# Fitting an antibody to 5-carboxymethyl-2-hydroxymuconate isomerase

A glutamate at the end of an alanine-rich helical stretch marked this site on 5-carboxymethyl-2-hydroxymuconate isomerase from Roseobacteraceae. Nearby lay a loop containing prolines, and an antibody Fv was modelled across both features. All structures and outcomes described here were computed with a structural model, so they are plausible predictions that no experiment has checked.

Target sequence: MPHLTLEHSAPLAESHDLQALCQALFDSLAALPEVPNPSSLKIRTIPCPVWVIGSEPSSFVHGTLLALPGRTDAQKAAMTAAVISTLSEFLPDVGSLSVNFGVLDAAYDKRTL

Starting antibody: VH: QVQLQESGPGLVKPSETLSLTCTVSGFPVKNQIWHWVRQAPGKGLEWLGVILPSGTPDYNTPFTSRLTISVDTSKNQFSLKLSSVTAADTAVYYCARERSTYFDHWGQGTLVTVSS VL: EIVLTQSPDFQSVTPKEKVTITCRASQSVRKNLHWYQQKPDQSPKLLIKHASTLASGIPSRFSGSGSGTDFTLTINSLEAEDAATYYCQQGYDYPFTFGQGTKLEIK

Predicted complex (target, then binder):
Amino acid sequence: MPHLTLEHSAPLAESHDLQALCQALFDSLAALPEVPNPSSLKIRTIPCPVWVIGSEPSSFVHGTLLALPGRTDAQKAAMTAAVISTLSEFLPDVGSLSVNFGVLDAAYDKRTL
Amino acid sequence: QVQLQESGPGLVKPSETLSLTCTVSGFPVKNQIWHWVRQAPGKGLEWLGVILPSGTPDYNTPFTSRLTISVDTSKNQFSLKLSSVTAADTAVYYCARERSTYFDHWGQGTLVTVSS
Amino acid sequence: EIVLTQSPDFQSVTPKEKVTITCRASQSVRKNLHWYQQKPDQSPKLLIKHASTLASGIPSRFSGSGSGTDFTLTINSLEAEDAATYYCQQGYDYPFTFGQGTKLEIK
């Protein structure tokens, strides 16, 4: 059930292969024991055509990683570590990289074909 | 690309603290997953611990009371301190980077001998 | 703690032969099983990641297979430079653990 959304400064889509980045993030998270069912991972980007950040270079990626309740703080930290280490390797020139873990409500429904 | 180099004293007296530094070149130490692994002479590999980008460590059970792993971003280094050493702590010590649960980069290793 | 048991402990092999090394985990590690080569006085070198994926720059004569508890490293047509000690490592749960090693020598 993990969802990873990457909000980013829009020009990044033209200067970097974001599909390759999403695949690398998928592979990193899928390898983790904290992700017992990798087929449930969903990773996407959302370009931000308008942005302001307080530092230079004026570019960013912020990841929001959502998963169902039940993980310990250590398990959450392992998942955010996999995300931030992958982002850092792929995007060494981006001014700000961050990721936060959010807990999905237990009222979560899905259907898979 | 990423290069790792261990440094520190090669000889440590029993009961003292073993202190090693891993210098990271070609890449920032910040926001990566760093490990220490050791190998006693003629023996296999033993995992000591990890430090995550969050600053959260995890140490192998025999070492939880004696081991500290820390990061110094200003020097682009991470370090190991192992207190109250004995002859059993004589080993080659490796620093390593984790990618997706495997180690993709290793330091050269440094021999630390614990002897009077 | 997850124990990894390699077999054999030692093997003396003729060049160009096929070599098979096994690693058995005390519980399922899914595909979080990795293989390393270590030559004397050198650090370990990654060969295979995630049970079956060849690491960058590793010759295609190396291959890996398995999932869960039973894993195999294969060297098709052994070369002289393959004389080394081979380790499996699980990355499924802390503490990460290594197999005891398999030493290969050339006849």

Residues are numbered sequentially along each chain, and those of the antibody are marked heavy or light.

At the start, target E89 formed salt bridges with heavy R97 and R99 and lay against heavy F27. Heavy N31, I33, L52 and P53 covered the helix at target A77, A81 and I84, while light R30 and Y92 met the loop at target P33. Each variant was made from the best design so far, the current lead, and compared with it.

## Heavy N31I and light R30M

Combining heavy N31I with light R30M was predicted to leave affinity about the same. Heavy N31 had rested on target I84, whereas the isoleucine only grazed it. Light R30 had hydrogen-bonded to the backbone of target L32, V35 and P36; methionine, whose side chain cannot donate such bonds, merely brushed target Q75. The antibody took a different pose, which may have offset these losses. The starting design remained the lead.

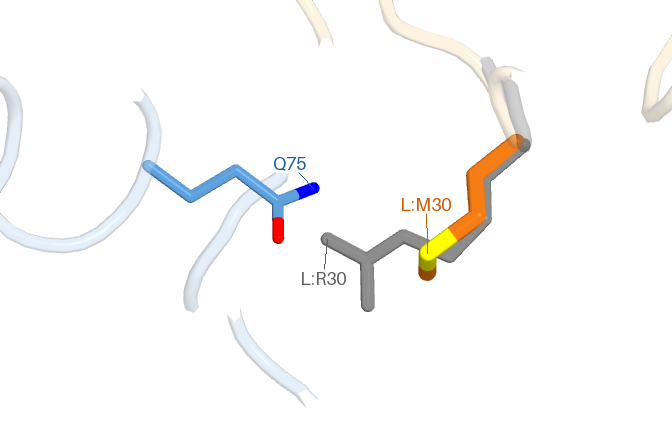
Light R30M near target Q75, with the old binder laid onto the new pose, the old side chain gray, the new one orange and the target blue. Dashes in these pictures mark polar contacts in a single prediction; the text counts only contacts that most of the models share.

## Heavy F27E and R99Y

Heavy F27E with R99Y was expected to reduce affinity sharply. Both original residues had met target E89, and the arginine had also hydrogen-bonded to target S85 and T86. The variant could not be placed reliably. Removing a positive charge and adding a negative one beside the target glutamate was a plausible cause, but the changes were not separated.

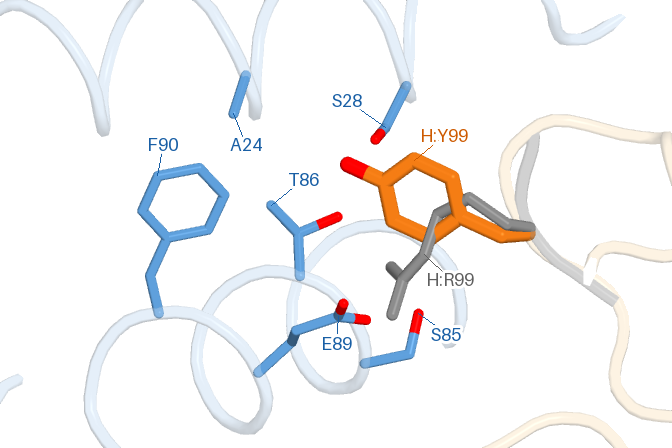
Heavy R99Y laid onto the earlier pose, near target S85, T86, E89 and F90.

## Light Y92H

Light Y92H made little difference to predicted affinity and was not kept. Histidine lay against target P33 as tyrosine had, suggesting that either flat ring could serve the proline. Elsewhere, light R30 gained a hydrogen bond to the backbone of target A30, and heavy R99 lost one to target S85.

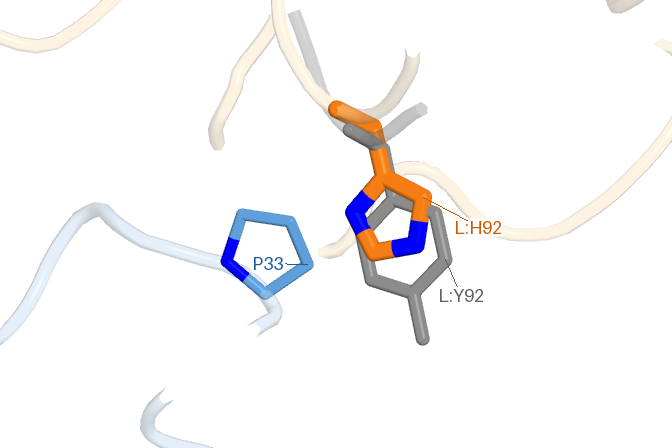
Light Y92H beside target P33.

## Heavy R99S and light R30F

Together, heavy R99S and light R30F were predicted to destabilize the complex severely. No dependable pose emerged. Serine could not reproduce the salt bridge to target E89, nor phenylalanine the hydrogen bonds to the target loop. Since light R30 had been replaced earlier without evident cost, suspicion fell mainly on the heavy-chain change.

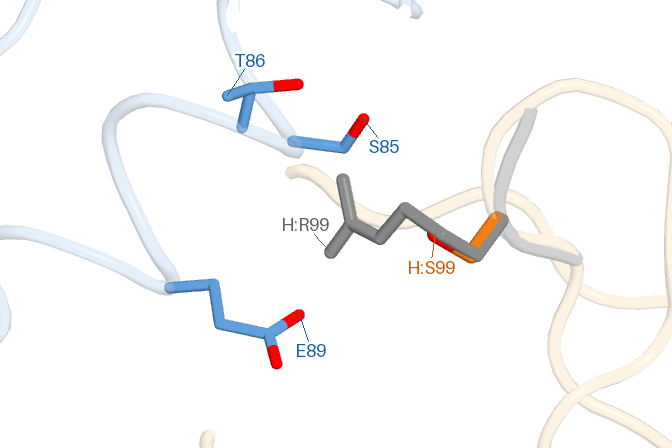
Heavy R99S laid onto the earlier pose, near target S85, T86 and E89.

## Heavy F27K and N31L

With heavy F27K and N31L, affinity was expected to stay roughly level. The lysine formed a salt bridge with target E89 in place of the phenylalanine's packing, and the leucine took over the asparagine's contact with target I84. The pose also changed, and the new charge pair came with no net advantage. Neither change was carried forward.

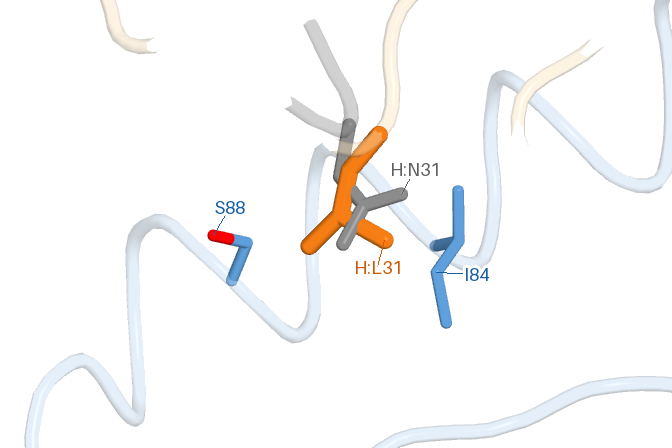
Heavy N31L beside target I84 and S88.

## Heavy P53F and light N32M

The variant carrying heavy P53F and light N32M was predicted to destabilize the complex. Phenylalanine kept the proline's contacts with target A81 and I84 and also reached target T80 and V99. Methionine exchanged the asparagine's hydrogen bond to the backbone of target A31 for packing against target E34 and Q75. The antibody shifted, and heavy R97 lost its salt bridge to target E89. The larger side chains may have won their contacts by displacing better ones.

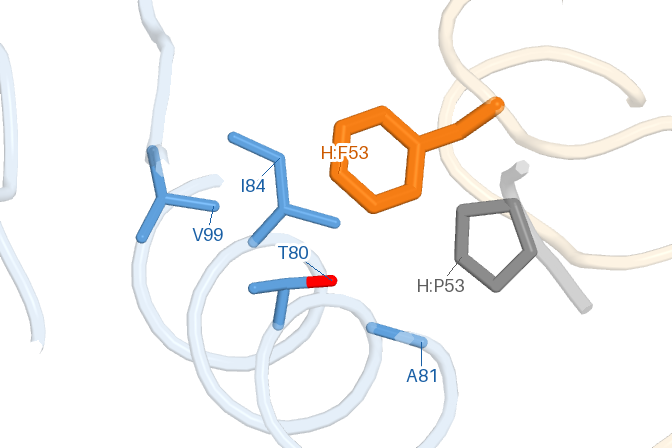
Heavy P53F among target T80, A81, I84 and V99.

## Heavy N31G and R99E

A large reduction in affinity was expected from heavy N31G with R99E. The model found no trustworthy pose. Glycine removed the side chain that had touched target I84, while glutamate reversed the charge facing target E89, probably turning attraction into repulsion.

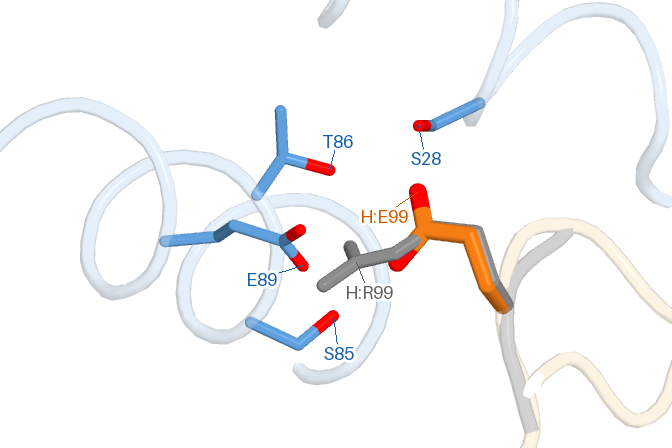
Heavy R99E laid onto the earlier pose, near target S28, S85, T86 and E89.

## Heavy S100Y

Heavy S100Y was predicted neither to stabilize nor to destabilize the complex appreciably. The serine's hydrogen bond to target S28 gave way to tyrosine packing against target D27 and S28, and light R30 settled against target P36. The exchange appeared roughly even, and the starting design stayed the lead.

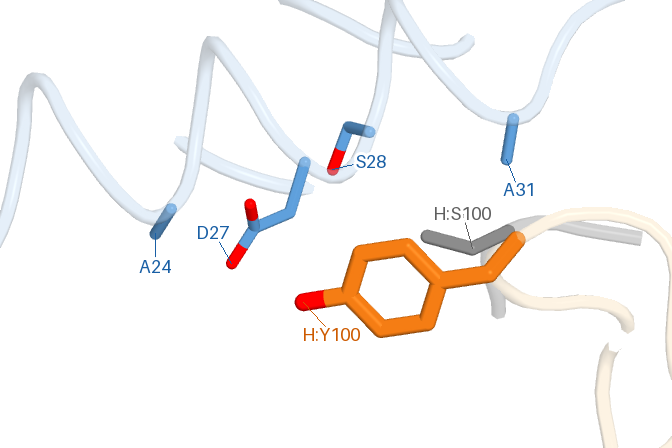
Heavy S100Y near target A24, D27, S28 and A31.

## Heavy L52F and P57V

Heavy L52F with P57V was expected to enhance affinity, and this variant became the current lead. Leucine had touched only target A77, whereas phenylalanine spread across target A74, A77 and A78. Alanines leave a shallow, nonpolar surface on a helix, which can suit a broad ring. Neither proline nor valine at heavy position 57 touched the target steadily, although an effect on loop shape could not be excluded.

Heavy N31 gained a hydrogen bond to target S88, heavy T56 met target A77, and heavy T101 met target P33. In exchange, heavy Q32 let go of target S85, and heavy R99 lost its hydrogen bond to target T86.

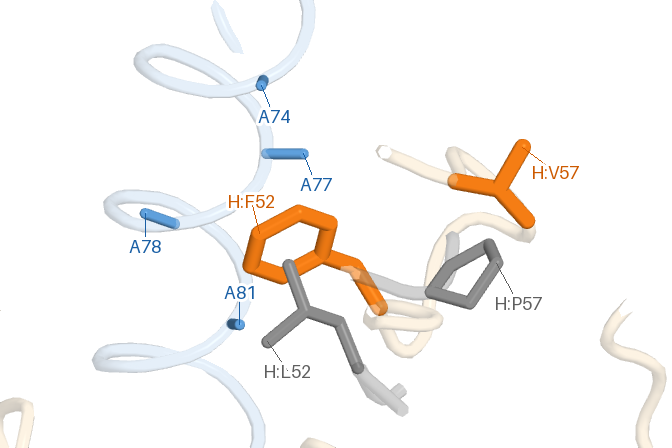
Heavy L52F and P57V with target A74, A77, A78 and A81.

## Heavy E98S

On its own, heavy E98S was predicted to stabilize the complex, and it joined heavy L52F and P57V in the current lead. Neither side chain made steady contact with the target, but nearby heavy S100 gained a hydrogen bond to the backbone of target A31. The benefit was presumably indirect: a small, neutral residue may have let the loop settle, or eased repulsion from the target's acidic residues.

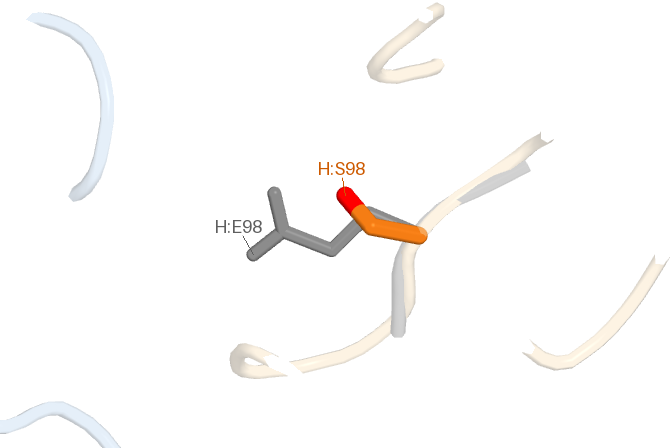
Heavy E98S, with no target residue close enough to be drawn.

## Heavy F52I and light Y92M

Pairing heavy F52I with light Y92M was expected to reduce affinity greatly. Isoleucine retained only target A77 from the patch the phenylalanine had covered. Light Y92's packing against target P33 was replaced by a hydrogen bond from the methionine's backbone to target T72. The pose shifted, and heavy T56 and D58 lost the lead's contacts with target D73, A74 and A77. The loss of either ring could have contributed.

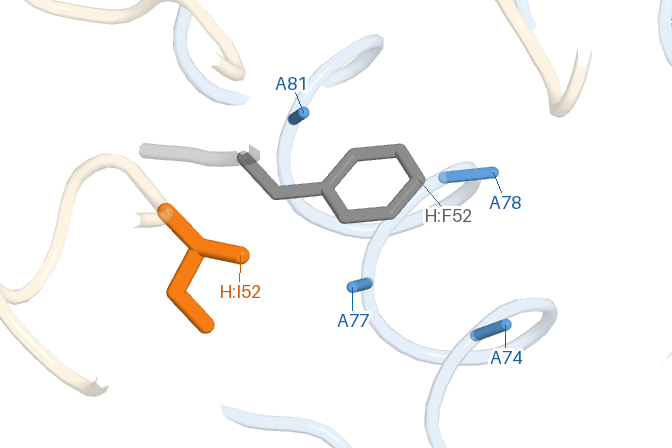
Heavy F52I beside target A74, A77, A78 and A81.

## Heavy F52E and S100M

Heavy F52E and S100M together were predicted to destabilize the complex strongly. With no reliable pose, only the old contacts offered clues. A carboxylate would find no charged partner among target A74, A77 and A78, and methionine lacked the hydroxyl that serine could offer the backbone of target A31.

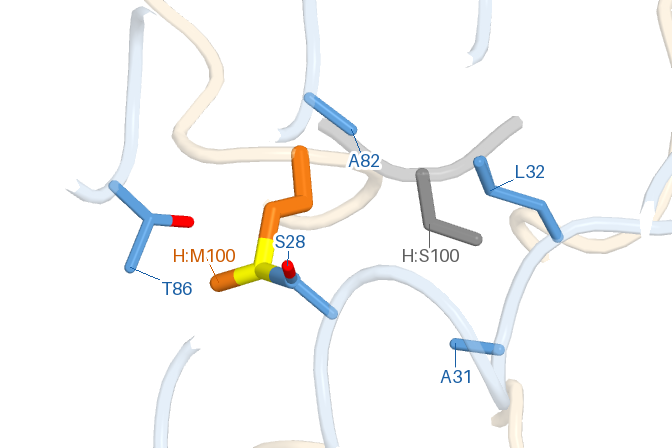
Heavy S100M near target S28, A31, L32, A82 and T86.

## Heavy F27K and light Y94A

Heavy F27K with light Y94A was expected to reduce affinity steeply. In the current lead, light Y94 rested against target A74, a contact that alanine did not keep. Heavy position 27 had no steady contact before or after, and lysine there had been tolerated in an earlier pairing. The missing tyrosine was thus the likelier cause, though it was not tested alone.

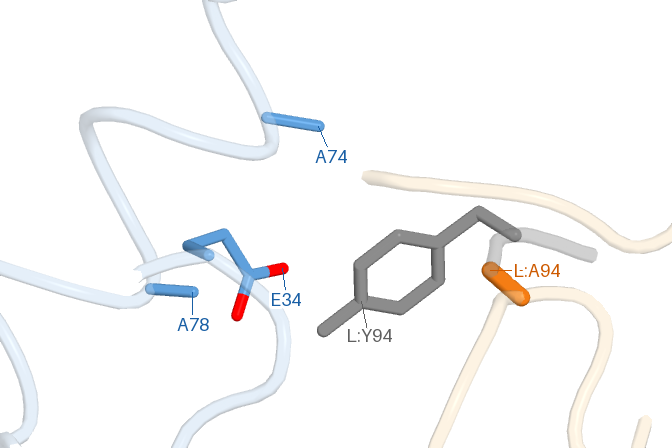
Light Y94A near target E34, A74 and A78.

## Heavy T56Y and T101S

Marked destabilization was predicted for heavy T56Y combined with T101S. Tyrosine added target A74 to the threonine's contacts with target D73 and A77, but heavy F52 and D58 both lost that alanine, as though crowded off it. At heavy position 101, serine only skimmed target P33, where threonine, with its extra methyl group, had packed. Heavy S100 also lost its hydrogen bond to target A31, so both sides of the site were disturbed.

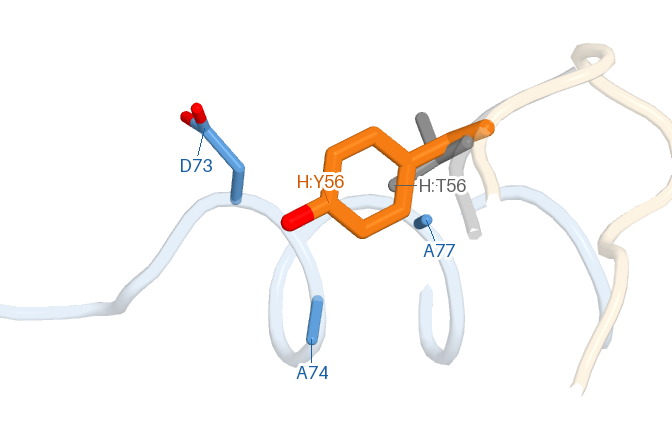
Heavy T56Y beside target D73, A74 and A77.

## Heavy F52K

The single change heavy F52K was expected to reduce affinity by a wide margin. Lysine touched target A77 but gave up target A74 and A78, and heavy T56 and D58 lost their helix contacts as the pose shifted. New hydrogen bonds, including those from light N32 to target E34 and Q75, did not compensate. The alanine patch appeared to prefer a broad nonpolar face to a flexible, charged chain.

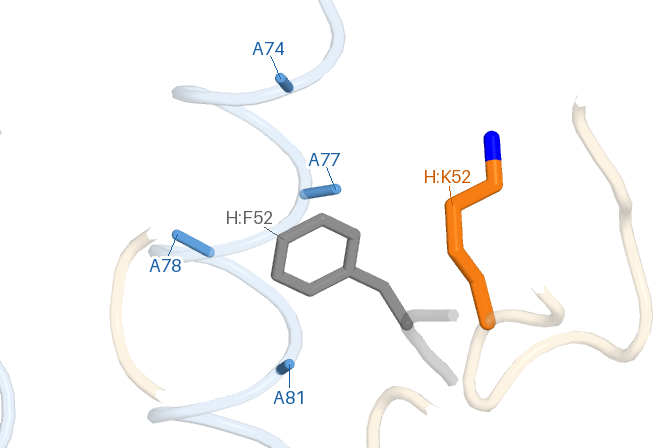
Heavy F52K beside target A74, A77, A78 and A81.

## Light N32G

Light N32G was predicted to destabilize the complex greatly. In the current lead the asparagine lay against target P33, while glycine made no lasting contact. That loss alone seemed modest for so large an effect; added flexibility in the antibody loop may have contributed.

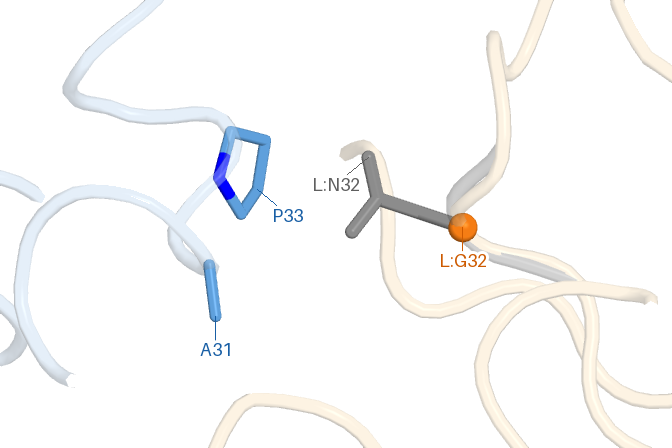
Light N32G near target A31 and P33.

## Heavy R99E

Made alone, heavy R99E was expected to reduce affinity drastically. The salt bridge to target E89 disappeared, and the new glutamate found no steady partner. This isolated a position implicated in earlier paired changes and supported a need for positive charge there, although it did not distinguish lost attraction from added repulsion.

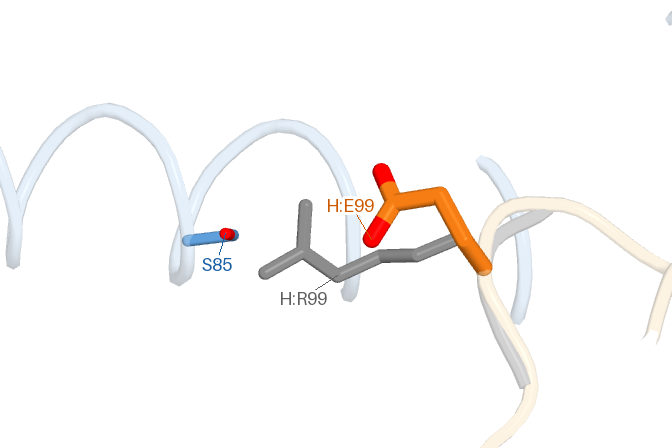
Heavy R99E near target S85, with the old binder laid onto the new pose.

## Heavy N31G and P53D

For heavy N31G with P53D, the prediction was severe destabilization. The pose was too uncertain to interpret. In the current lead, heavy N31 touched target I84 and hydrogen-bonded to target S88, while heavy P53 covered target A81 and I84. Removing the asparagine side chain and placing a charge against that nonpolar patch could each have been costly.

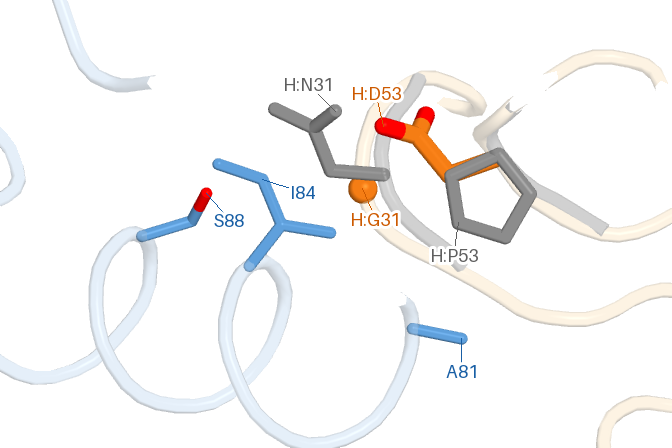
Heavy N31G and P53D laid onto the earlier pose, near target A81, I84 and S88.

## The final design: heavy L52F, P57V and E98S

The best design carried heavy L52F, P57V and E98S with an unchanged light chain. Its interface was modelled with confidence, and together the changes were expected to enhance affinity greatly over the start.

Final antibody: VH: QVQLQESGPGLVKPSETLSLTCTVSGFPVKNQIWHWVRQAPGKGLEWLGVIFPSGTVDYNTPFTSRLTISVDTSKNQFSLKLSSVTAADTAVYYCARSRSTYFDHWGQGTLVTVSS VL: EIVLTQSPDFQSVTPKEKVTITCRASQSVRKNLHWYQQKPDQSPKLLIKHASTLASGIPSRFSGSGSGTDFTLTINSLEAEDAATYYCQQGYDYPFTFGQGTKLEIK

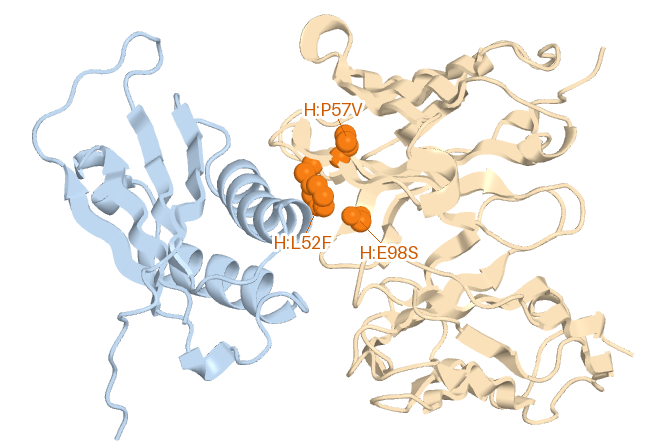
The whole final complex, with the target pale blue, the binder pale orange and the side chains of heavy L52F, P57V and E98S as orange spheres.

## What the target wanted from a binder

Along the helix, the predictions favored an arginine at heavy position 99 facing target E89 and a phenylalanine at heavy position 52 across target A74, A77 and A78. Heavy T56, heavy D58 and the ring of light Y94 helped cover the alanine end. Farther along, nonpolar heavy I33 and P53 suited target A81, while heavy N31 combined packing against target I84 with a hydrogen bond to target S88.

Around target P33, the favored arrangement was close packing by light N32, heavy T101 and a ring at light position 92. Heavy S100 bonded to the neighbouring target backbone, and serine was preferred to glutamate at heavy position 98 despite making no steady contact.

The predictions argued against replacing heavy R99, putting charges on the nonpolar face of the helix, or trimming light N32 and, probably, light Y94. Bulky rings at heavy positions 53 and 56 also fared poorly, though only in paired changes. Added bulk appeared useful where it covered shallow surface and left room for the neighbouring side chains.